The target was a transcription regulator from Staphylococcus, possibly a single domain of it.

Target sequence: MCKAEINGIMNEYNVYQSKVIVAESYLIDHNKVEIGKIYKLNDGSEQFFKVERLKGVFAWGFRINSAEPEEGLPLALLKI

Starting nanobody, numbered sequentially along the chain: EVQLVESGGGLVQAGGSLRLSCVASGIDKSIEQGAWYRQPPGNERDWVATIDGDEKLYADSVKGRFTVSRDNAKNTLYLQMNSLEPEDTATYYCWDHKRRIWGQGTLVTVSS

The predicted pose of the binder on its target:
Amino acid sequence: MCKAEINGIMNEYNVYQSKVIVAESYLIDHNKVEIGKIYKLNDGSEQFFKVERLKGVFAWGFRINSAEPEEGLPLALLKI
Amino acid sequence: EVQLVESGGGLVQAGGSLRLSCVASGIDKSIEQGAWYRQPPGNERDWVATIDGDEKLYADSVKGRFTVSRDNAKNTLYLQMNSLEPEDTATYYCWDHKRRIWGQGTLVTVSS
């Protein structure tokens, strides 16, 4: 299994475990999320996420303190 | 084909300083979103610092001691490491996020 396949599996695992957070993301004022801005993640990690684009209740971008590929995170994971 | 080449590693006593460089070779492009990672002997590669535009972010273990910077004219990232401790001993790697490439690493050994 190459590094890209491993990274894809971890991103999907995080999304599935966060189904409650996806539902909470519908309560977020999407206009308060700025493209290009770096947000701290609201999951107890010390990770930061740069938003490249928005799609529905997901912010697509990448984690600043990780070499992982681009991923979509529910908006409720961002500390707005 | 783009390569990242780290340099500046070596043996230093605790309390000392080193400055690491990471030069991007190949086509004429700056490192816009760059980072430093380190891998202590026998351990996983850990994030150290990121520079993205003018923003600089640091791992808690290095805040106040390490400074990341960039010289876009030279396509070079720097990591200034001060007040070094034996726990900083590791191979340090440069990461270019847009190109998704690692450098080959430069070894830093901090002796007590």
């Amino acid at each position: 299994m190459c590094k890209a396949e491993i990274n894809g599996i971890m991103n999907e695992y995080n999304v599935y475990q966060s189904k409650v957070i996806v539902a909470e993301s519908y309560l977020i004022d999407h206009n308060k999320v700025e493209i290009g801005k770096i947000y701290k993640l609201n999951d107890g990690s010390e990770q930061f996420f740069k938003v490249e684009r928005l799609k529905g209740v997901f912010a697509w971008g990448f984690r600043i303190n990780s070499a992982e590929p681009e991923e979509g995170l529910p908006l409720a994971l961002l500390k707005i | 084909e783009v390569q990242l080449v780290e340099s500046g590693g070596g043996l230093v006593q605790a309390g000392g300083s080193l400055r690491l460089s990471c030069v991007a070779s190949g086509i004429d492009k700056s490192i816009e979103q760059g980072a430093w990672y380190r891998q202590p002997p026998g351990n996983e590669r850990d994030w150290v610092a990121t520079i993205d535009g003018d923003e600089k972010l640091y791992a808690d273990s290095v805040k106040g001691r390490f400074t990341v910077s960039r010289d876009n004219a030279k396509n070079t990232l720097y990591l200034q490491m001060n007040s070094l401790e034996p726990e900083d001993t590791a191979t340090y790697y440069c990461w270019d996020h847009k190109r998704r490439i690692w450098g080959q690493g430069t070894l830093v050994t901090v002796s007590s």

All structures and binding effects described here were computed, and none was measured.

The first variant combined T50V/E55Y in the nanobody's CDR2. The starting design could not be placed reliably on the target, so neither original residue had known contacts. Predicted affinity fell. The variant also lacked a dependable binding mode, leaving no structural explanation.

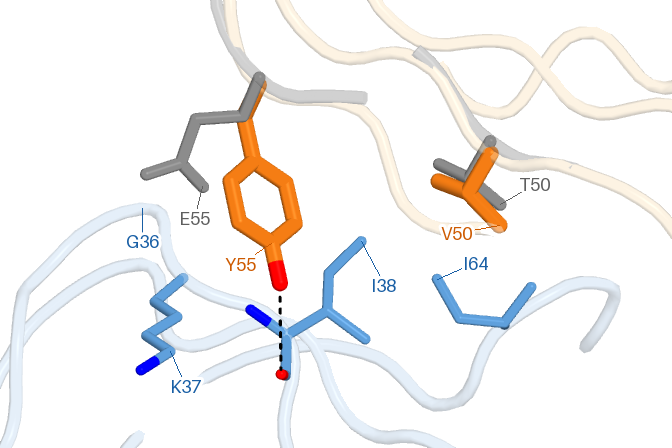
T50V/E55Y near target G36, K37, I38 and I64, with the old binder overlaid on the new pose; old side chains are gray, new ones orange and target residues blue. These views use one predicted model apiece and draw its polar contacts as dashes; the text counts only contacts that most of the models share.

E55I/H97D put a hydrophobic residue in CDR2 and an acid in CDR3, again at positions with no established partners. The calculation disfavored the pair. Its placement remained uncertain, and the starting design stayed as the parent sequence.

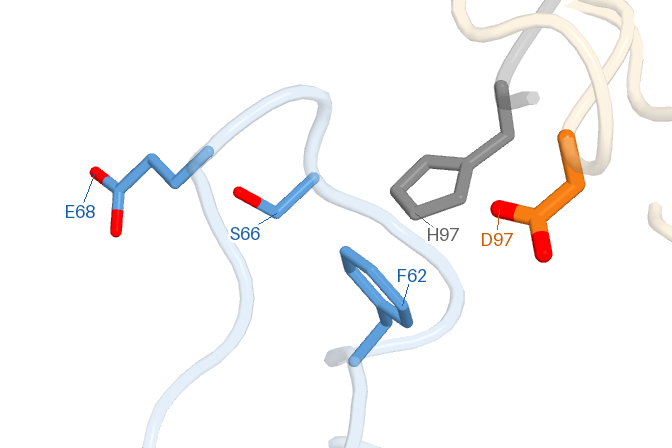
H97D with target F62, S66 and E68.

L57V/H97D paired the same acid with a shorter side chain at CDR2 position 57, whose contacts were equally unknown. Predicted binding was weaker, and no clear pose emerged. The aspartate was common to this loss and the previous one, but either partner mutation could have contributed.

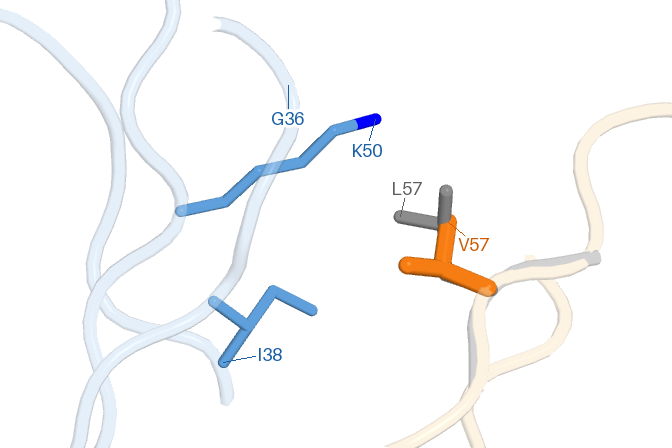
L57V near target G36, I38 and K50, with the old binder overlaid on the new pose.

D52Q/R100F removed a negative charge from CDR2 and a positive one from CDR3, neither yet assigned a partner. The result was a predicted loss, which the still unresolved complex could not explain.

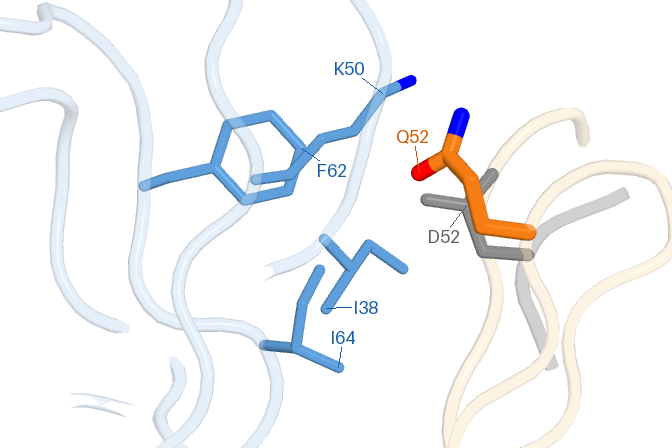
D52Q with target I38, K50, F62 and I64.

S30G/H97R took a side chain out of CDR1 and installed a longer, basic one in CDR3, where the histidine had no defined contacts. Predicted affinity rose, and this variant became the parent sequence. The nanobody now had a credible pose, in which its R97 lay against target F62 and hydrogen-bonded to the backbone of target R63, S66 and E68. Arginine can donate hydrogen bonds in several directions, which suits the exposed carbonyls of a loop. R97 was the likelier contributor, since G30 made no lasting contact, although glycine could have altered the shape of CDR1.

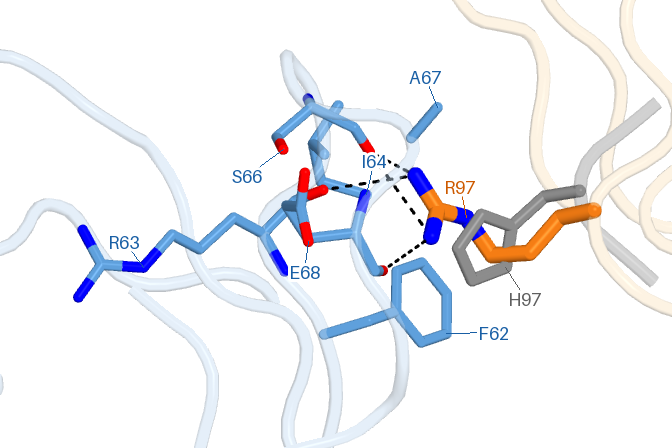
H97R with target F62, R63, I64, S66, A67 and E68.

E55D/R97Y shortened a CDR2 glutamate that rested on target I38 and exchanged the newly introduced arginine for an aromatic ring. Predicted binding was much weaker, and the pose was no longer reliable. Tyrosine might still have covered target F62, but its hydroxyl was probably a poor substitute for arginine's spread of hydrogen-bond donors.

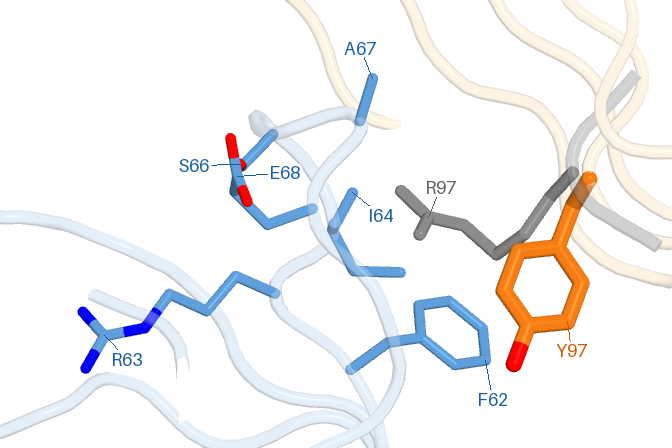
R97Y with target F62, R63, I64, S66, A67 and E68, the variant overlaid on the earlier pose.

R97D/R100Y replaced two CDR3 arginines. Besides the contacts of R97, the parent sequence had R100 hydrogen-bonding to the backbone of target A67 and leaning on P69. The pair was predicted to destabilize the complex greatly, and no trustworthy placement survived. Aspartate is short and normally cannot donate to carbonyls, and removing both positive charges may have been costly beside a loop bearing target E68 and E70.

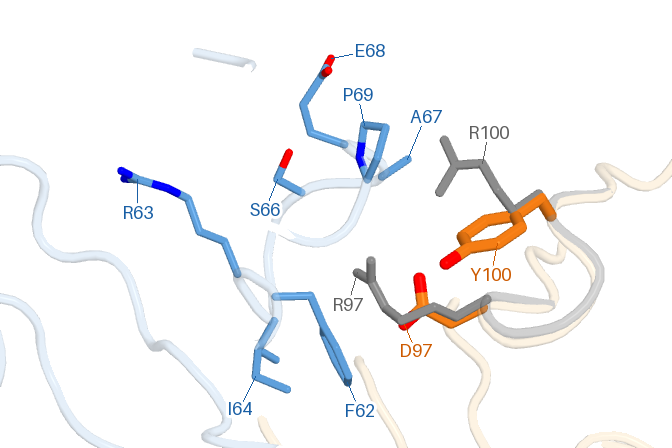
R97D/R100Y with target F62, R63, I64 and S66 through P69, the variant overlaid on the earlier pose.

In W95Q/R97Y, the arginine was exchanged together with a CDR3 tryptophan that sat against target A67. Predicted affinity fell sharply. The binding mode became uncertain, plausibly because the target loop lost both its hydrogen-bond partner and a broad nonpolar surface for its alanine.

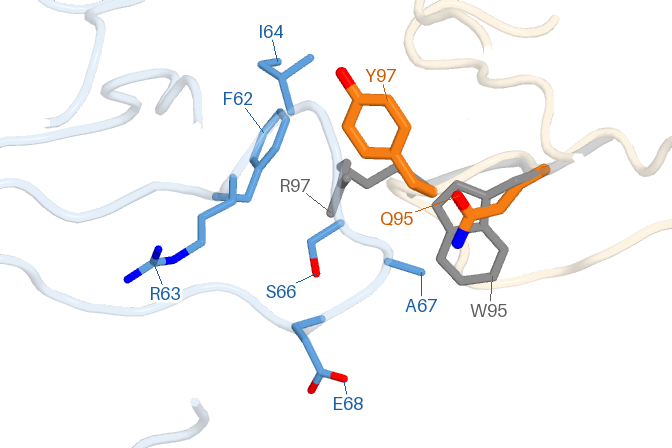
W95Q/R97Y with target F62, R63, I64, S66, A67 and E68, the variant overlaid on the earlier pose.

E55Y/R97Y placed tyrosines at the nanobody's contact with target I38 and at its contact with F62 and the adjoining loop. This variant was strongly disfavored by the calculation and could not be positioned with confidence. R97Y had now accompanied large predicted losses with three different partners, which pointed to the missing arginine as the common cause.

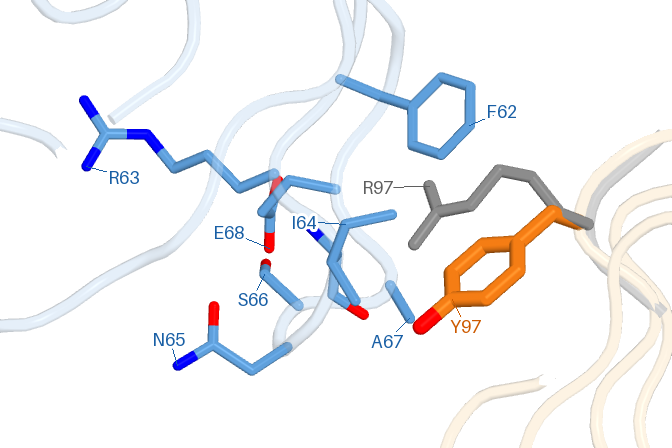
R97Y with target F62 through E68, the variant overlaid on the earlier pose.

L57D/R97E introduced acids in place of the arginine and of a CDR2 leucine nestled among target I38, F48 and I64. A large predicted loss followed, with no dependable pose. Either mutation could have sufficed, as one put a charge into a hydrophobic patch and the other faced backbone carbonyls with a carboxylate.

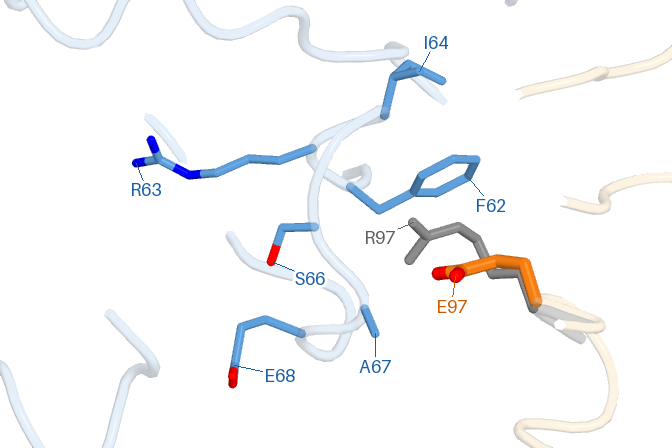
R97E with target F62, R63, I64, S66, A67 and E68, the variant overlaid on the earlier pose.

T50I/R100Y changed the CDR2 threonine, which touched target I64 and hydrogen-bonded to its backbone, along with the arginine beside target A67 and P69. Predicted binding weakened greatly, and the nanobody's placement became unclear. Isoleucine keeps threonine's branching but lacks its hydroxyl, so a lost hydrogen bond was one possible cause. The share due to the tyrosine could not be separated.

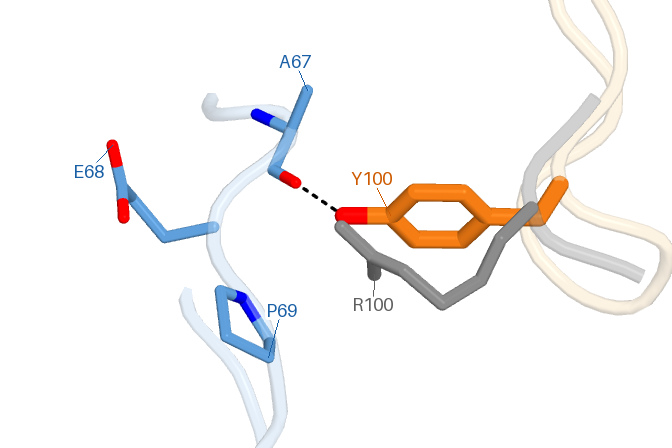
R100Y with target A67, E68 and P69.

D52S/R100E removed the CDR2 aspartate that formed a salt bridge with target K50 and reversed the charge next to target P69. The calculation disfavored this heavily and gave no reliable complex. Both mutations looked electrostatically costly, since serine could not balance the lysine and glutamate added negative charge near an already acidic loop.

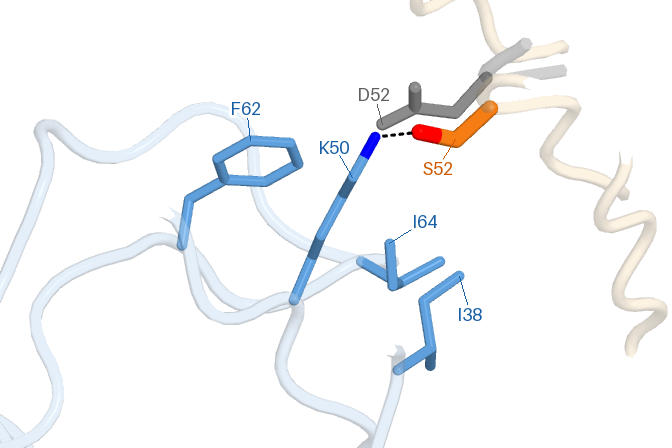
D52S with target I38, K50, F62 and I64.

D52W/R100Y put aromatic residues at the same two sites, in place of the partners of target K50 and of A67 and P69. Predicted affinity dropped steeply. There was no dependable pose to inspect, but tryptophan necessarily gave up the salt bridge and may have been too bulky for the site.

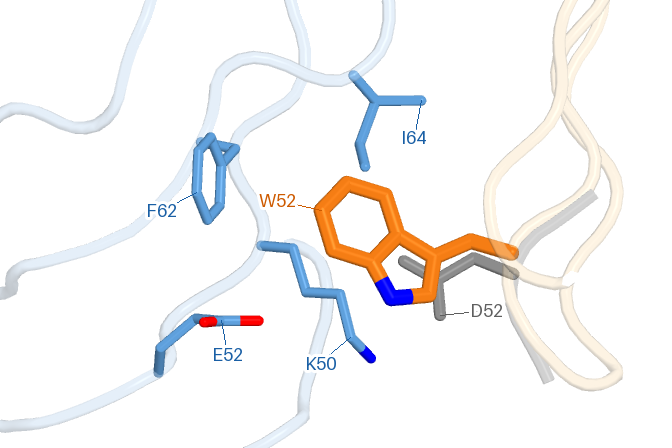
D52W with target K50, E52, F62 and I64.

D52E/R97P lengthened the acid facing target K50 and substituted proline for the arginine that held the target loop. The complex was predicted to be far less stable, and its geometry was unresolved. Proline has no hydrogen-bond donor and constrains the backbone, which could account for the whole loss. The variant therefore said little about glutamate at position 52.

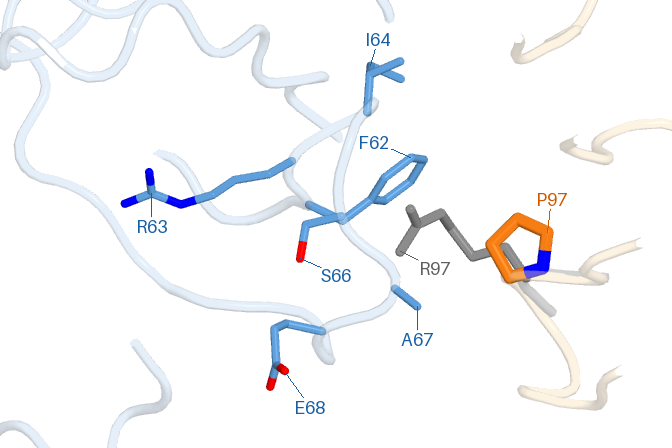
R97P with target F62, R63, I64, S66, A67 and E68, the variant overlaid on the earlier pose.

Q33T/R100F shortened a CDR1 glutamine lying against target F62 and put a plain phenyl ring in place of the arginine at target A67 and P69. This gave a predicted gain, and both mutations were carried forward. T33 still touched F62, while F100 gave up the hydrogen bond to A67 and lay along target E68 and P69. Nanobody K98 also formed a salt bridge with target E52. Aromatic rings often stack well on proline, which may have compensated for the lost bond, but neither mutation could be credited alone. The earlier losses with phenylalanine or tyrosine at position 100 had all included a mutation at 50, 52 or 97, so they had not ruled out a ring here.

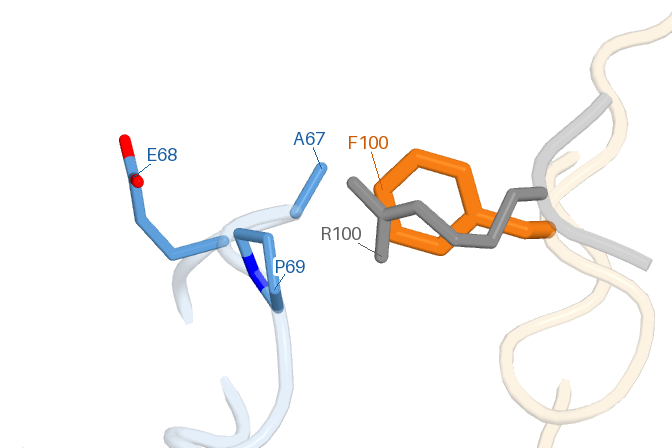
R100F with target A67, E68 and P69.

T33I/E55Q made the residue at target F62 larger and more hydrophobic and neutralized the glutamate on target I38. Predicted binding was weaker than for the parent sequence. Q55 kept its contact with I38, but I33 now touched target K50 instead of F62. Nanobody R97 also lost its hydrogen bonds to the backbone of target R63 and S66 and gained one to A67. The isoleucine may have disturbed the fit around F62, though the missing charge at 55 could also have mattered.

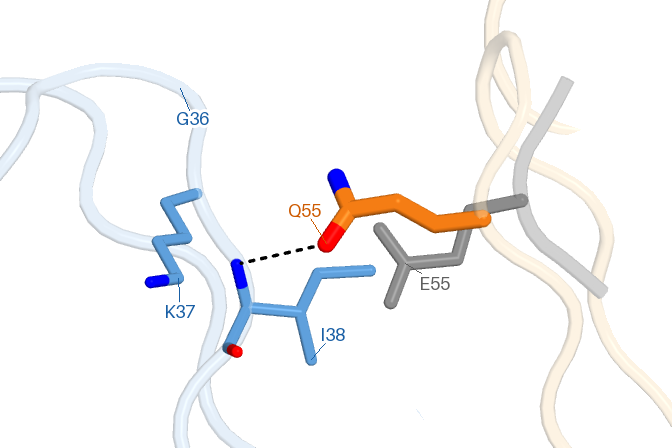
E55Q with target G36, K37 and I38.

K29D/L57F reversed the charge of a CDR1 residue with no persistent target contact and enlarged the leucine on the patch of target I38, F48 and I64. Predicted affinity rose substantially, making this the new parent sequence. F57 met the same hydrophobic residues, and D29 stayed clear of the target. The gain came even though nanobody R97 lost its bond to the target R63 backbone and K98 lost its salt bridge with target E52, so neither interaction appeared essential. Fuller coverage of the patch by the phenyl ring was the likeliest reason, although an indirect effect of D29 was not excluded.

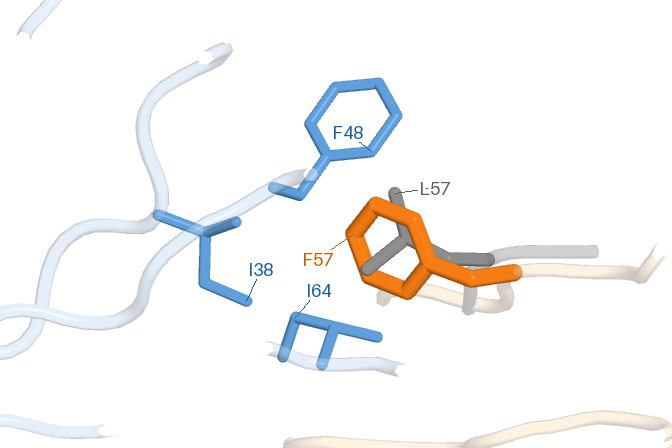
L57F with target I38, F48 and I64.

T33R/F57S placed a long, basic side chain at the contact with target F62 and a small polar one where the ring had covered I38, F48 and I64. It was predicted to destabilize the complex severely, and the pose could no longer be trusted. Serine probably left the hydrophobic patch uncovered, while arginine may have crowded F62 or repelled nearby target K50.

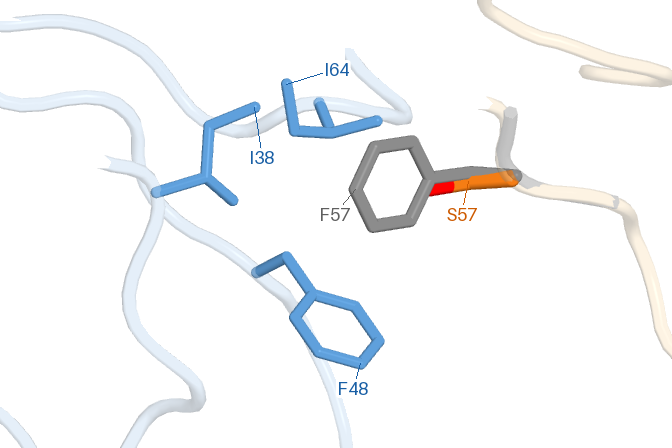
F57S with target I38, F48 and I64, the variant overlaid on the earlier pose.

D52N/F57L converted the aspartate, which touched target I38 and paired with K50, to its amide, and restored leucine on the hydrophobic patch. Predicted binding was much weaker, although the pose remained interpretable. N52 still touched both target residues, but a hydrogen bond to K50 replaced the salt bridge. L57 reached target I38 and F48 but not I64. Even these conservative mutations were costly together, suggesting that the charge, the ring or both mattered.

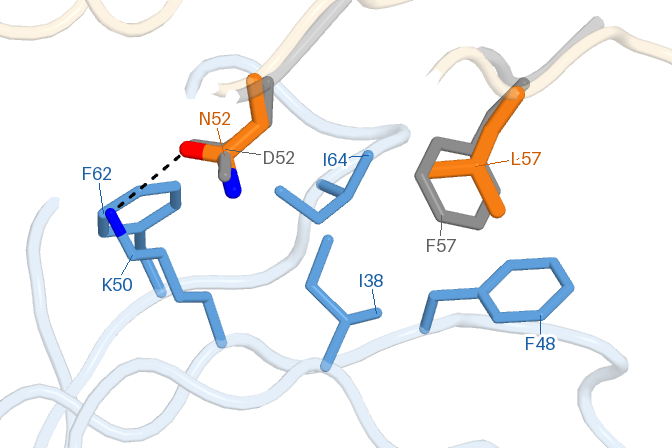
D52N/F57L with target I38, F48, K50, F62 and I64.

The best design overall was therefore the one that carried K29D/S30G/Q33T/L57F/H97R/R100F. Its predicted binding was far stronger than that of the starting nanobody, and its interface was modelled with moderate confidence.

Final sequence: EVQLVESGGGLVQAGGSLRLSCVASGIDDGIETGAWYRQPPGNERDWVATIDGDEKFYADSVKGRFTVSRDNAKNTLYLQMNSLEPEDTATYYCWDRKRFIWGQGTLVTVSS

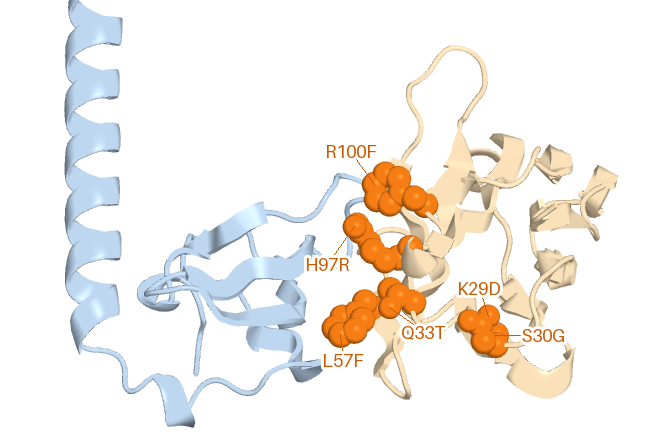
The whole final complex, with the target pale blue, the nanobody pale orange and the side chains that differ from the start shown as orange spheres.

The predictions favored a binder that covered the target's hydrophobic strand surface while hydrogen-bonding to the backbone of the adjoining loop, though mutations were always tested in pairs and individual roles remained inferences. The best support was for arginine at nanobody position 97, lying on target F62 and bonding to the backbone of S66 and E68. On the CDR2 side, the calculation favored phenylalanine at 57 over target I38, F48 and I64, aspartate at 52 opposite K50, and threonine at 50 against I64 and its backbone. A compact threonine at 33 suited target F62, and phenylalanine at 100 suited E68 and P69.

The rest of the target loop was held by nanobody W95 and by framework residues that were never varied. W95 and W102 rested on target A67, W47 on N65, and Y37 hydrogen-bonded to the backbone of S66 and A67. The predictions argued against replacing R97, putting small or polar residues at 57, removing the charge at 52 or the hydroxyl at 50, adding bulk at 33, and placing acids at 97 or 100 beside the target's acidic loop.